A binder at this site must cover exposed hydrophobic side chains on a helix while accommodating the polar side chains and backbone groups around them. Burying nonpolar surface is favorable, but burying a polar group without a partner has a cost. The target is a bacterial polymerase nucleotidyl transferase domain-containing protein, and the binder is a helical minibinder of 82 residues. All structures and binding effects described here are computational estimates that experiments would have to confirm.

Target sequence: MKQTIINKLREFFTLQPVEKVWIFGSYSRGEESKESDIDILVRFDKSANVTLFKYISIVNALQSLLRKKIDLVEEGQLKDFAKDSAEQDKILIYERKA

Starting binder sequence: SRLLKALEELVSIVLEDDPKFRKRLIREVKEEYEKKPQSEFVKQLQQILETYVRHFLPREKAEKMMKIIKKRSKEIQKLVNQ

Computed backbone of the complex, before any changes:
Amino acid sequence: MKQTIINKLREFFTLQPVEKVWIFGSYSRGEESKESDIDILVRFDKSANVTLFKYISIVNALQSLLRKKIDLVEEGQLKDFAKDSAEQDKILIYERKA
Amino acid sequence: SRLLKALEELVSIVLEDDPKFRKRLIREVKEEYEKKPQSEFVKQLQQILETYVRHFLPREKAEKMMKIIKKRSKEIQKLVNQ
């Protein structure tokens, strides 16, 4: 797992209305290539009222920051075929402290 | 404004068959369009609409609608740049 990417993600999400952020997929398993998407699972603050425009803005900012394609998935929105795999390999990378 | 009306018209055309999502997106357009540079906002709306079309419309209608989105988004960007 690449610590520089993880540090950038942590710093980015401190500025966002999120409770928890995980990575999953190839990056969480250490199987990533330079062309791999970064799969990110997010739990937004319940009070945040995240709009479609805010969601897209986060994706675009992350892609610009990391120079990689980002697959941003909200908790509870995983498709059935990916749900069990993501739950098994997800790694918590950010949690807002109470 | 001319920009807001053009954005709302594009949303109404693309989401003609989904009144619930259309109402939500129009509300978000009205609330958000002045909160960031207008060119960026138009690009984001284009992304939202293209994602909808690819995911929810039959292929033939999706292809037709995709052309409309791209053409109108370009025209709207011209309004932003005037």

In the starting model, binder helix 2 presents F21, R24, L25, E28, V29 and E32, and helix 3 presents F41, Q44, L45, Q47 and I48. Together they surround target L52, F53 and I56. All mutations are in the binder, and each mutant is built from and compared with the running best, initially the starting design.

## Mutant 1

With E28->D, K36->V, F41->Y and L45->I, predicted affinity is lower, and the mutations are discarded. Binder E28 originally lies against target T51, L52 and F53 and hydrogen bonds to the L52 backbone. Binder F41 and L45 contact target F53, while loop residue K36 only grazes F53 and S57. The mutant cannot be placed reliably on the target. The shorter aspartate may not reach the backbone, but the four effects cannot be separated.

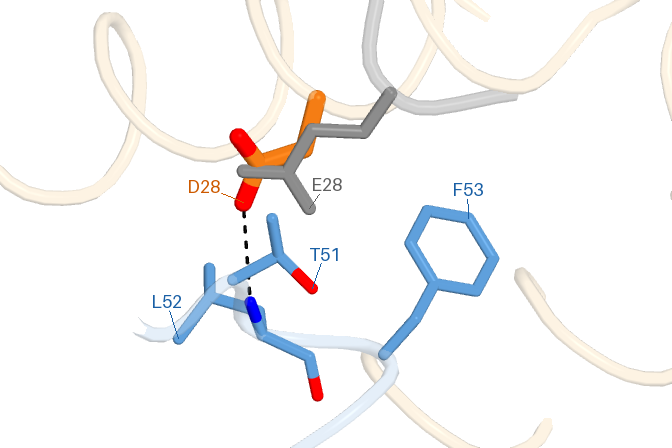
Binder E28->D beside target T51, L52 and F53, with the old side chain in gray, the new one in orange and target residues in blue. In every panel, a dashed line is a polar contact in that particular model; the text counts only contacts that most of the models share.

## Mutant 2

E32->Q leaves predicted affinity essentially unchanged and is not kept. Both side chains rest against target F53 from helix 2. Glutamine preserves the length of glutamate while removing its charge, suggesting that this contact does not require a negative charge.

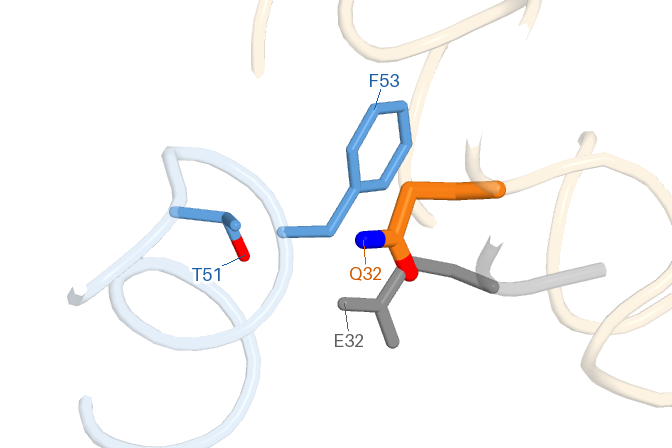
Binder E32->Q with target T51 and F53.

## Mutant 3

The I48->T mutant underperforms in silico, so isoleucine stays. From helix 3, binder I48 touches target L52, F53 and I56, spanning the hydrophobic patch. With threonine, no dependable bound arrangement emerges. A smaller side chain bearing a hydroxyl probably fills this space less well and brings a polar group into nonpolar surroundings.

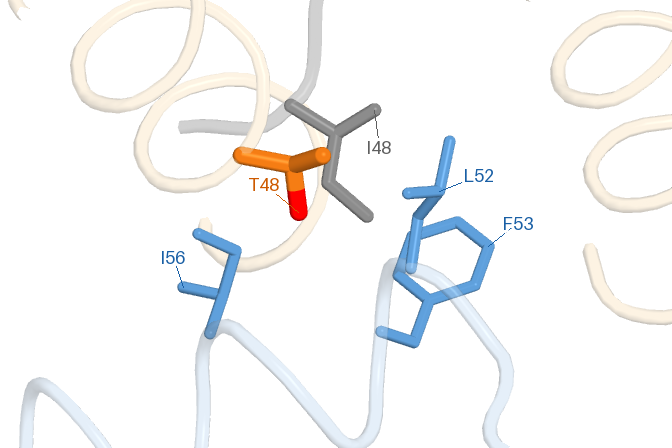
Binder I48->T with target L52, F53 and I56.

## Mutant 4

Q77->M performs about as well in silico as the starting design, which is retained. This helix 4 position has no persistent target contact with either side chain. Elsewhere, binder E32 gains a hydrogen bond to target T51 and binder I48 loses contact with target I56, with no evident net effect.

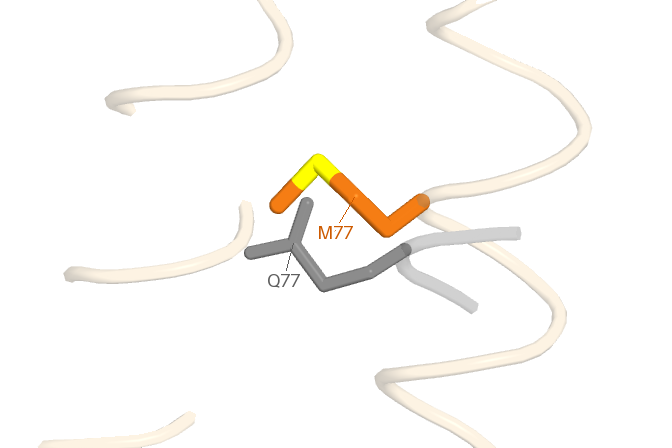
Binder Q77->M, with no target residue close enough to be drawn.

## Mutant 5

For R24->S, predicted affinity is lower, and the mutation is dropped. Binder R24, on helix 2, lies against target L52, whereas the serine mutant has no well-defined placement. Although arginine is charged at its tip, its long aliphatic stem can cover a hydrophobic neighbor. Serine is probably too short to do so.

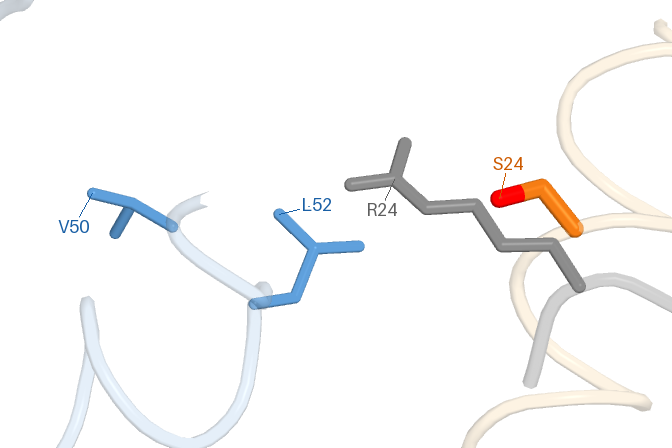
Binder R24->S with target V50 and L52.

## Mutant 6

Combining R24->H, L25->Y, F41->I and Q44->R gives much lower predicted affinity, and none is retained. In the running best, binder R24 meets target L52, binder L25 and F41 meet target F53, and binder Q44 meets F53 and I56. The mutant's binding mode is uncertain. Added bulk at 25 and charge at 44 may disturb the fit around F53, although no mutation is tested alone here.

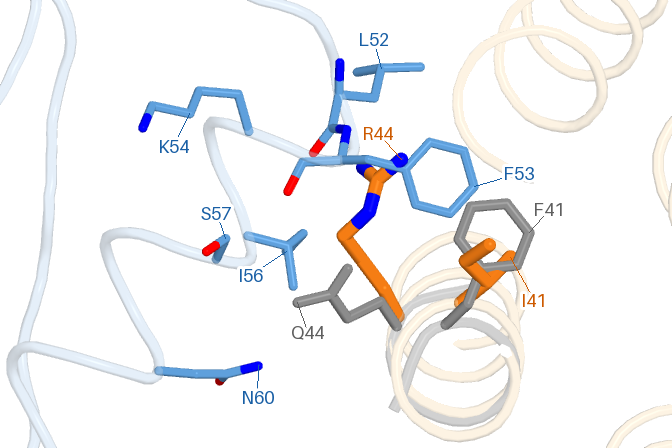
Binder Q44->R and F41->I, laid onto the earlier design's pose, with target L52, F53, K54, I56, S57 and N60.

## Mutant 7

F41->L outperforms the starting design in silico and becomes the running best. Leucine keeps the contact that phenylalanine makes with target F53, so an aromatic ring is unnecessary here. Farther along helix 3, binder H55 gains a hydrogen bond to target D71 and, through its backbone, another to target K79. The less bulky leucine may let the helix settle into a position that permits these bonds.

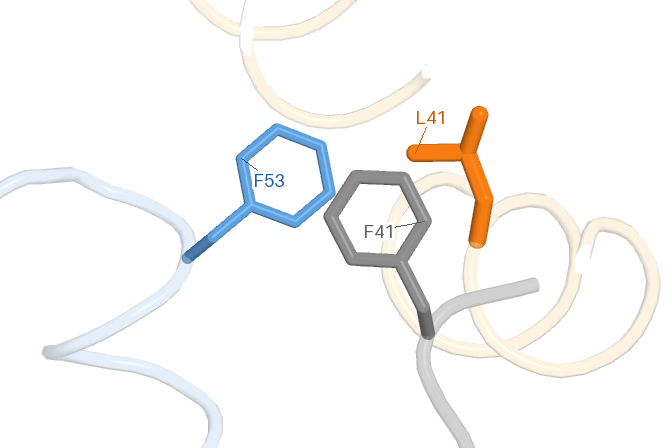
Binder F41->L with target F53.

## Mutant 8

Predicted affinity is far lower with E28->L, L45->V, Q47->N and F56->E, and the set is discarded. Leucine cannot supply the side-chain hydrogen bond from binder E28 to the target L52 backbone. Valine shortens binder L45, a partner of target F53, and asparagine shortens binder Q47, which contacts target I56 and hydrogen bonds to N60. Binder F56 only skims target Q77 and K79 beforehand. With no reliable model of the new complex, the loss cannot be assigned to any one mutation.

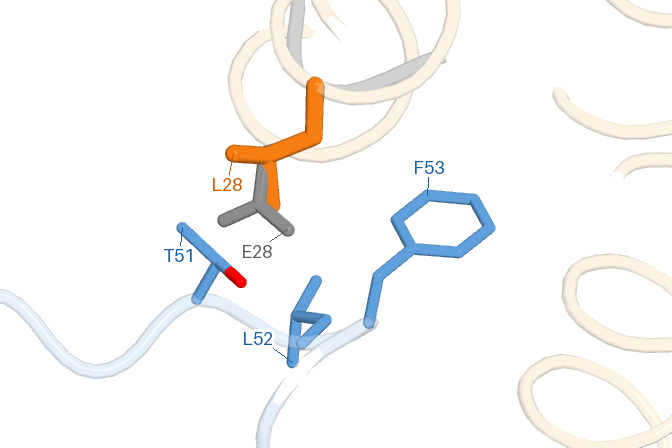
Binder E28->L, laid onto the earlier design's pose, with target T51, L52 and F53.

## Mutant 9

E75->L makes no appreciable difference to predicted affinity and is not carried forward. Neither residue at this helix 4 position engages the target consistently, so the added hydrophobic surface apparently finds no target partner.

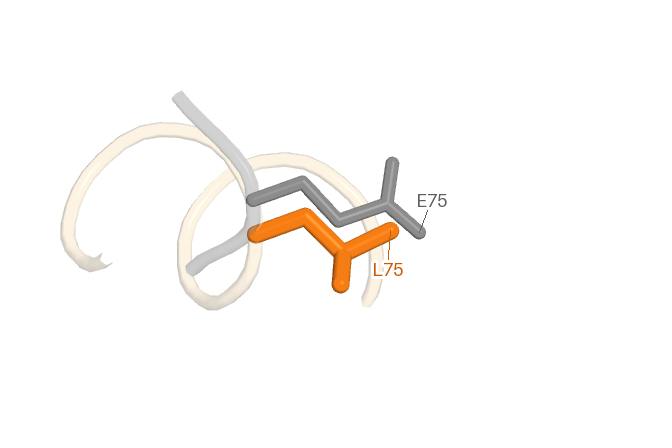
Binder E75->L, with no target residue near enough to show.

## Mutant 10

The mutant carrying L25->F, E28->I, E32->V and R54->K underperforms by a wide margin in silico and is set aside. In the running best, binder L25 contacts target L52 and F53, E28 bonds to the L52 backbone, and E32 flanks F53. Binder R54 has no lasting target contact. The mutant's position on the target is unresolved. Greater hydrophobicity is evidently not sufficient, perhaps because it comes with an altered shape and the loss of the E28 hydrogen bond.

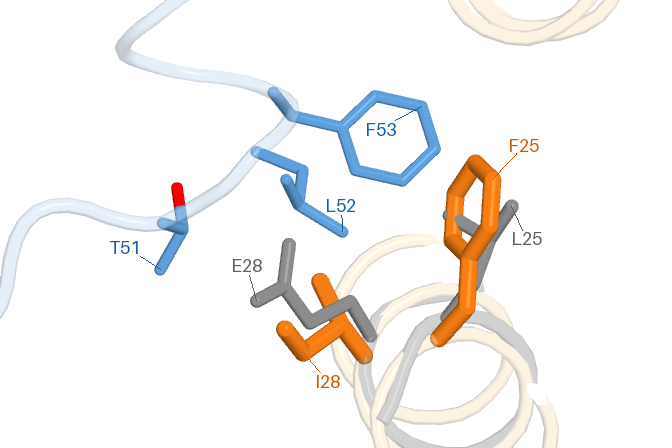
Binder E28->I and L25->F, laid onto the earlier design's pose, with target T51, L52 and F53.

## Mutant 11

After L41->M, predicted affinity is about the same, and leucine is retained. Methionine maintains the contact with target F53, consistent with this position accepting either unbranched or leucine-like nonpolar side chains. Binder H55 loses its hydrogen bond to target D71 without a clear penalty, so that bond alone is unlikely to explain the advantage of F41->L.

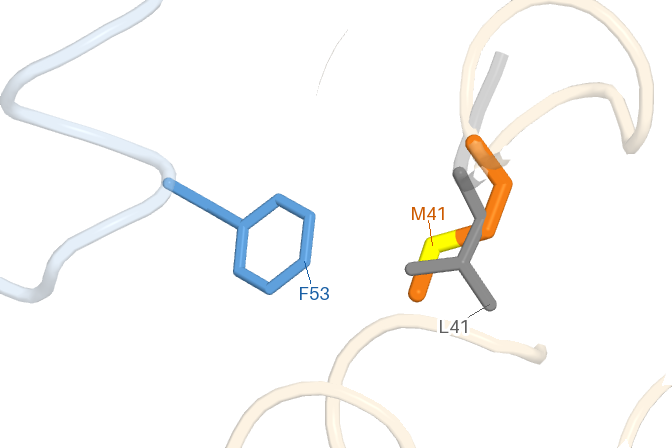
Binder L41->M with target F53.

## Mutant 12

E32->K underperforms the running best in silico and is not kept. Lysine still lies against target F53, but the backbone hydrogen bond from binder H55 to target K79 disappears. Since neutral glutamine is tolerated at 32, the positive charge may be unfavorable, possibly because of nearby target K54. The contacts do not establish this.

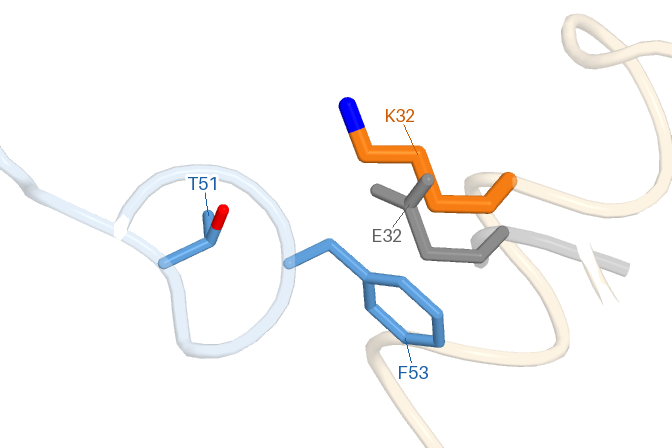
Binder E32->K with target T51 and F53.

## Mutant 13

Together, L41->F, Q47->L, I48->Y and R54->I make predicted affinity much lower, and all are discarded. The mutations restore the earlier phenylalanine beside target F53, remove the amide that bonds to target N60, and put a large ring where binder I48 fits among target L52, F53 and I56. Binder R54 has no regular target partner to lose. No trustworthy complex is obtained. Crowding at 48 is plausible, but its share of the loss is unknown.

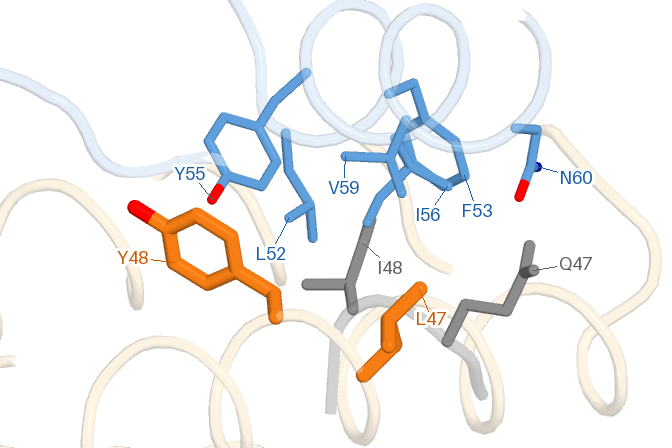
Binder I48->Y and Q47->L, laid onto the earlier design's pose, with target L52, F53, Y55, I56, V59 and N60.

## Mutant 14

With H55->R, predicted affinity is higher, and this mutant becomes the running best. Binder H55 hydrogen bonds to target D71 and, through its backbone, to target K79. Arginine instead forms a salt bridge with D71 and hydrogen bonds to target Y55 and the L72 backbone. Its reach, positive charge and multiple donor groups probably suit this cluster of acceptors, where a target strand runs beside the helix.

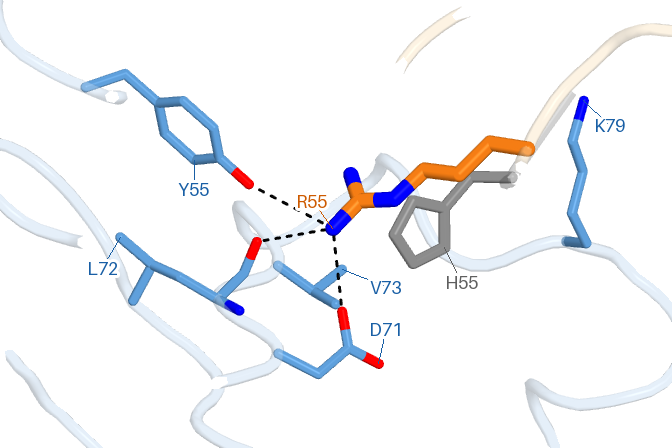
Binder H55->R with target Y55, D71, L72, V73 and K79.

## Mutant 15

Q77->M, now in the background containing L41 and R55, again leaves predicted affinity about level and is not adopted. Neither glutamine nor methionine makes sustained contact with the target, in keeping with helix 4 lying outside the interface.

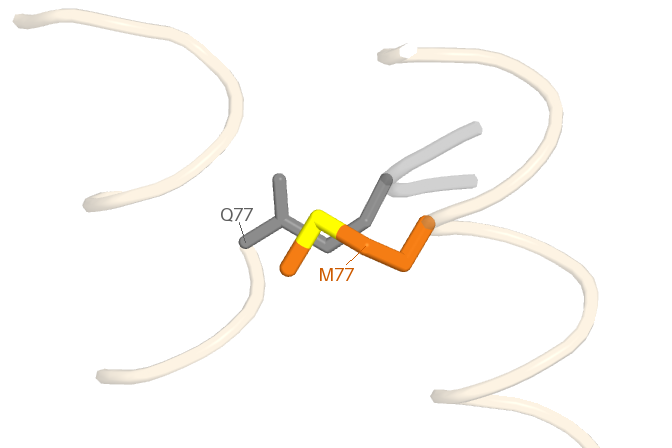
Binder Q77->M, again with no target residue close enough to be drawn.

## Mutant 16

E28->R underperforms severely in silico, and glutamate stays. Binder E28 fits against target T51, L52 and F53 and bonds to the L52 backbone, whereas the arginine mutant lacks a credible bound arrangement. A carboxylate can accept a hydrogen bond from a backbone NH, which arginine cannot, and arginine also adds bulk and reverses the charge. A need for an acceptor of the right length would also fit the earlier mutants containing aspartate, leucine or isoleucine here, although those carry other mutations.

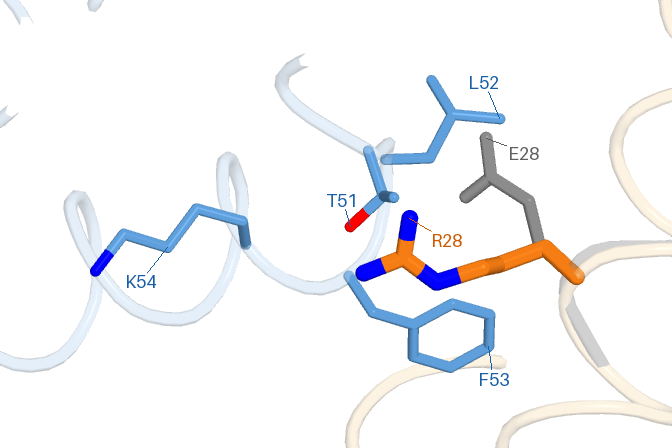
Binder E28->R, laid onto the earlier design's pose, with target T51, L52, F53 and K54.

## Mutant 17

Predicted affinity is much lower for I48->V, which is not retained. Valine keeps the contact with target I56 but no longer reaches L52 or F53. Binder Q44 also loses a hydrogen bond that it makes to target S57 in the running best. Valine is nonpolar and only one carbon smaller, so this result and that for threonine suggest that filling the space matters, beyond hydrophobicity alone.

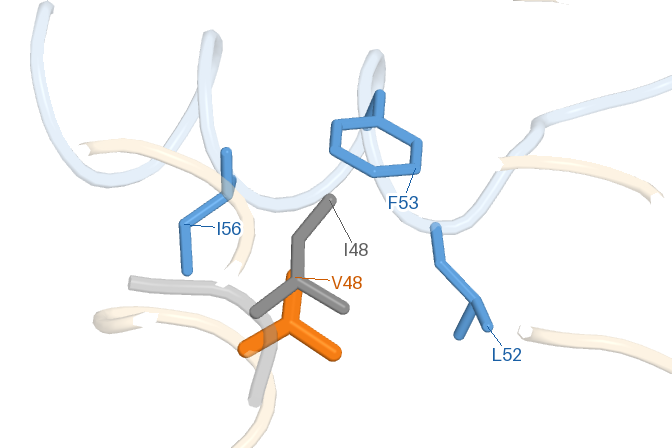
Binder I48->V with target L52, F53 and I56.

## Mutant 18

The combination of L25->M, Q38->K, T51->I and V53->A outperforms the running best in silico, and all four are carried forward. Binder M25 contacts target L52 and F53, as leucine does. Binder I51 brushes target Y55 and I56, where threonine brushes only I56. Binder positions 38 and 53 have no stable target contact before or after, and binder L45 loses its contact with target F53. Methionine's flexibility or the added nonpolar surface at 51 may help, but the contacts do not clearly explain the gain, and no mutation is isolated.

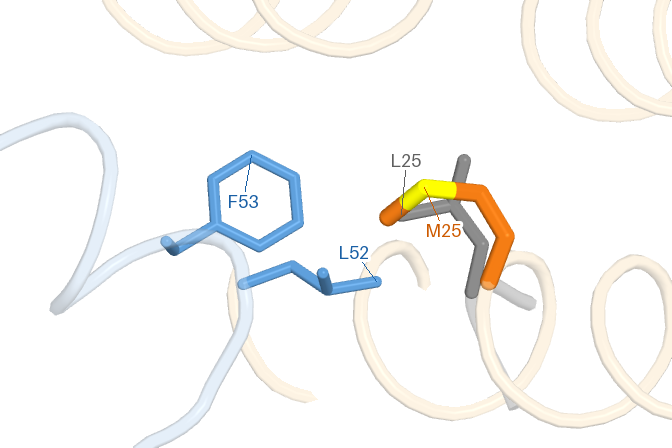
Binder L25->M with target L52 and F53.

## Mutant 19

F21->R gives far lower predicted affinity and is discarded. On helix 2, binder F21 covers target L52 with a nonpolar ring. The arginine mutant cannot be positioned with any certainty. Replacing the ring with a flexible, charged side chain probably removes hydrophobic contact and may also disrupt the binder's own packing.

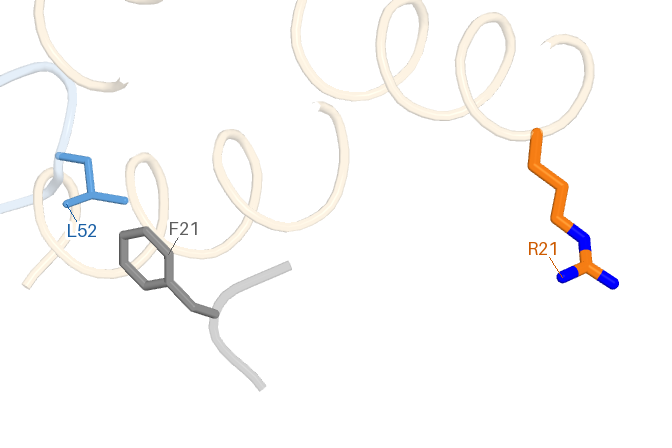
Binder F21->R, laid onto the earlier design's pose, with target L52.

## Overall design and site preferences

The best design is mutant 18, which carries L25->M, Q38->K, F41->L, T51->I, V53->A and H55->R relative to the start. Its predicted affinity is much higher than that of the starting design, and its interface is modelled with confidence.

Final binder sequence: SRLLKALEELVSIVLEDDPKFRKRMIREVKEEYEKKPKSELVKQLQQILEIYARRFLPREKAEKMMKIIKKRSKEIQKLVNQ

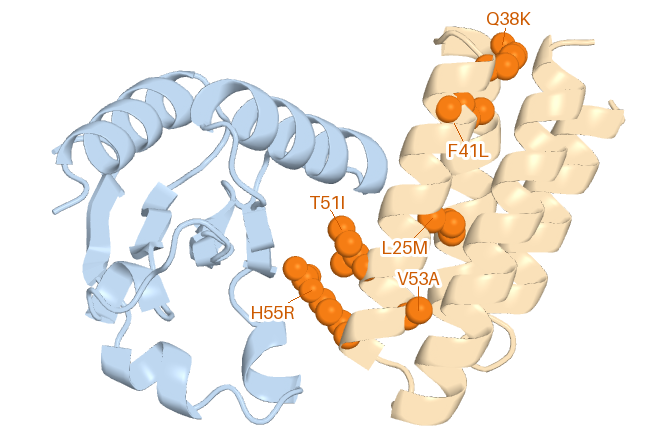
The whole final complex, with the target in pale blue, the binder in pale orange and side chains that differ from the start as orange spheres.

The predictions favor a closely fitted nonpolar surface around target L52, F53 and I56. Binder I48 spans this patch and is preferred to smaller residues, while F21 covers L52 and V29 meets F53. Leucine or methionine suits position 41, with leucine outperforming phenylalanine in silico. Both also fit at 25, where methionine appears only alongside other mutations.

Around the patch, the predictions favor long polar side chains that reach specific partners. Binder E28 bonds to the target L52 backbone, and R24 covers L52 while bonding to the V50 backbone in the final model. Binder R55 pairs with target D71 and bonds to Y55 and the L72 backbone. Binder Q44 and Q47 bond to target S57 and N60, respectively, although neither is mutated alone. Position 32 accepts glutamate or glutamine.

The models disfavor shortening binder residues 24 or 48 and placing a positive charge at 21, 28 or 32. They show no benefit from hydrophobic substitutions at 75 or 77, and they favor keeping the hydrogen-bonding groups at the edge of the patch.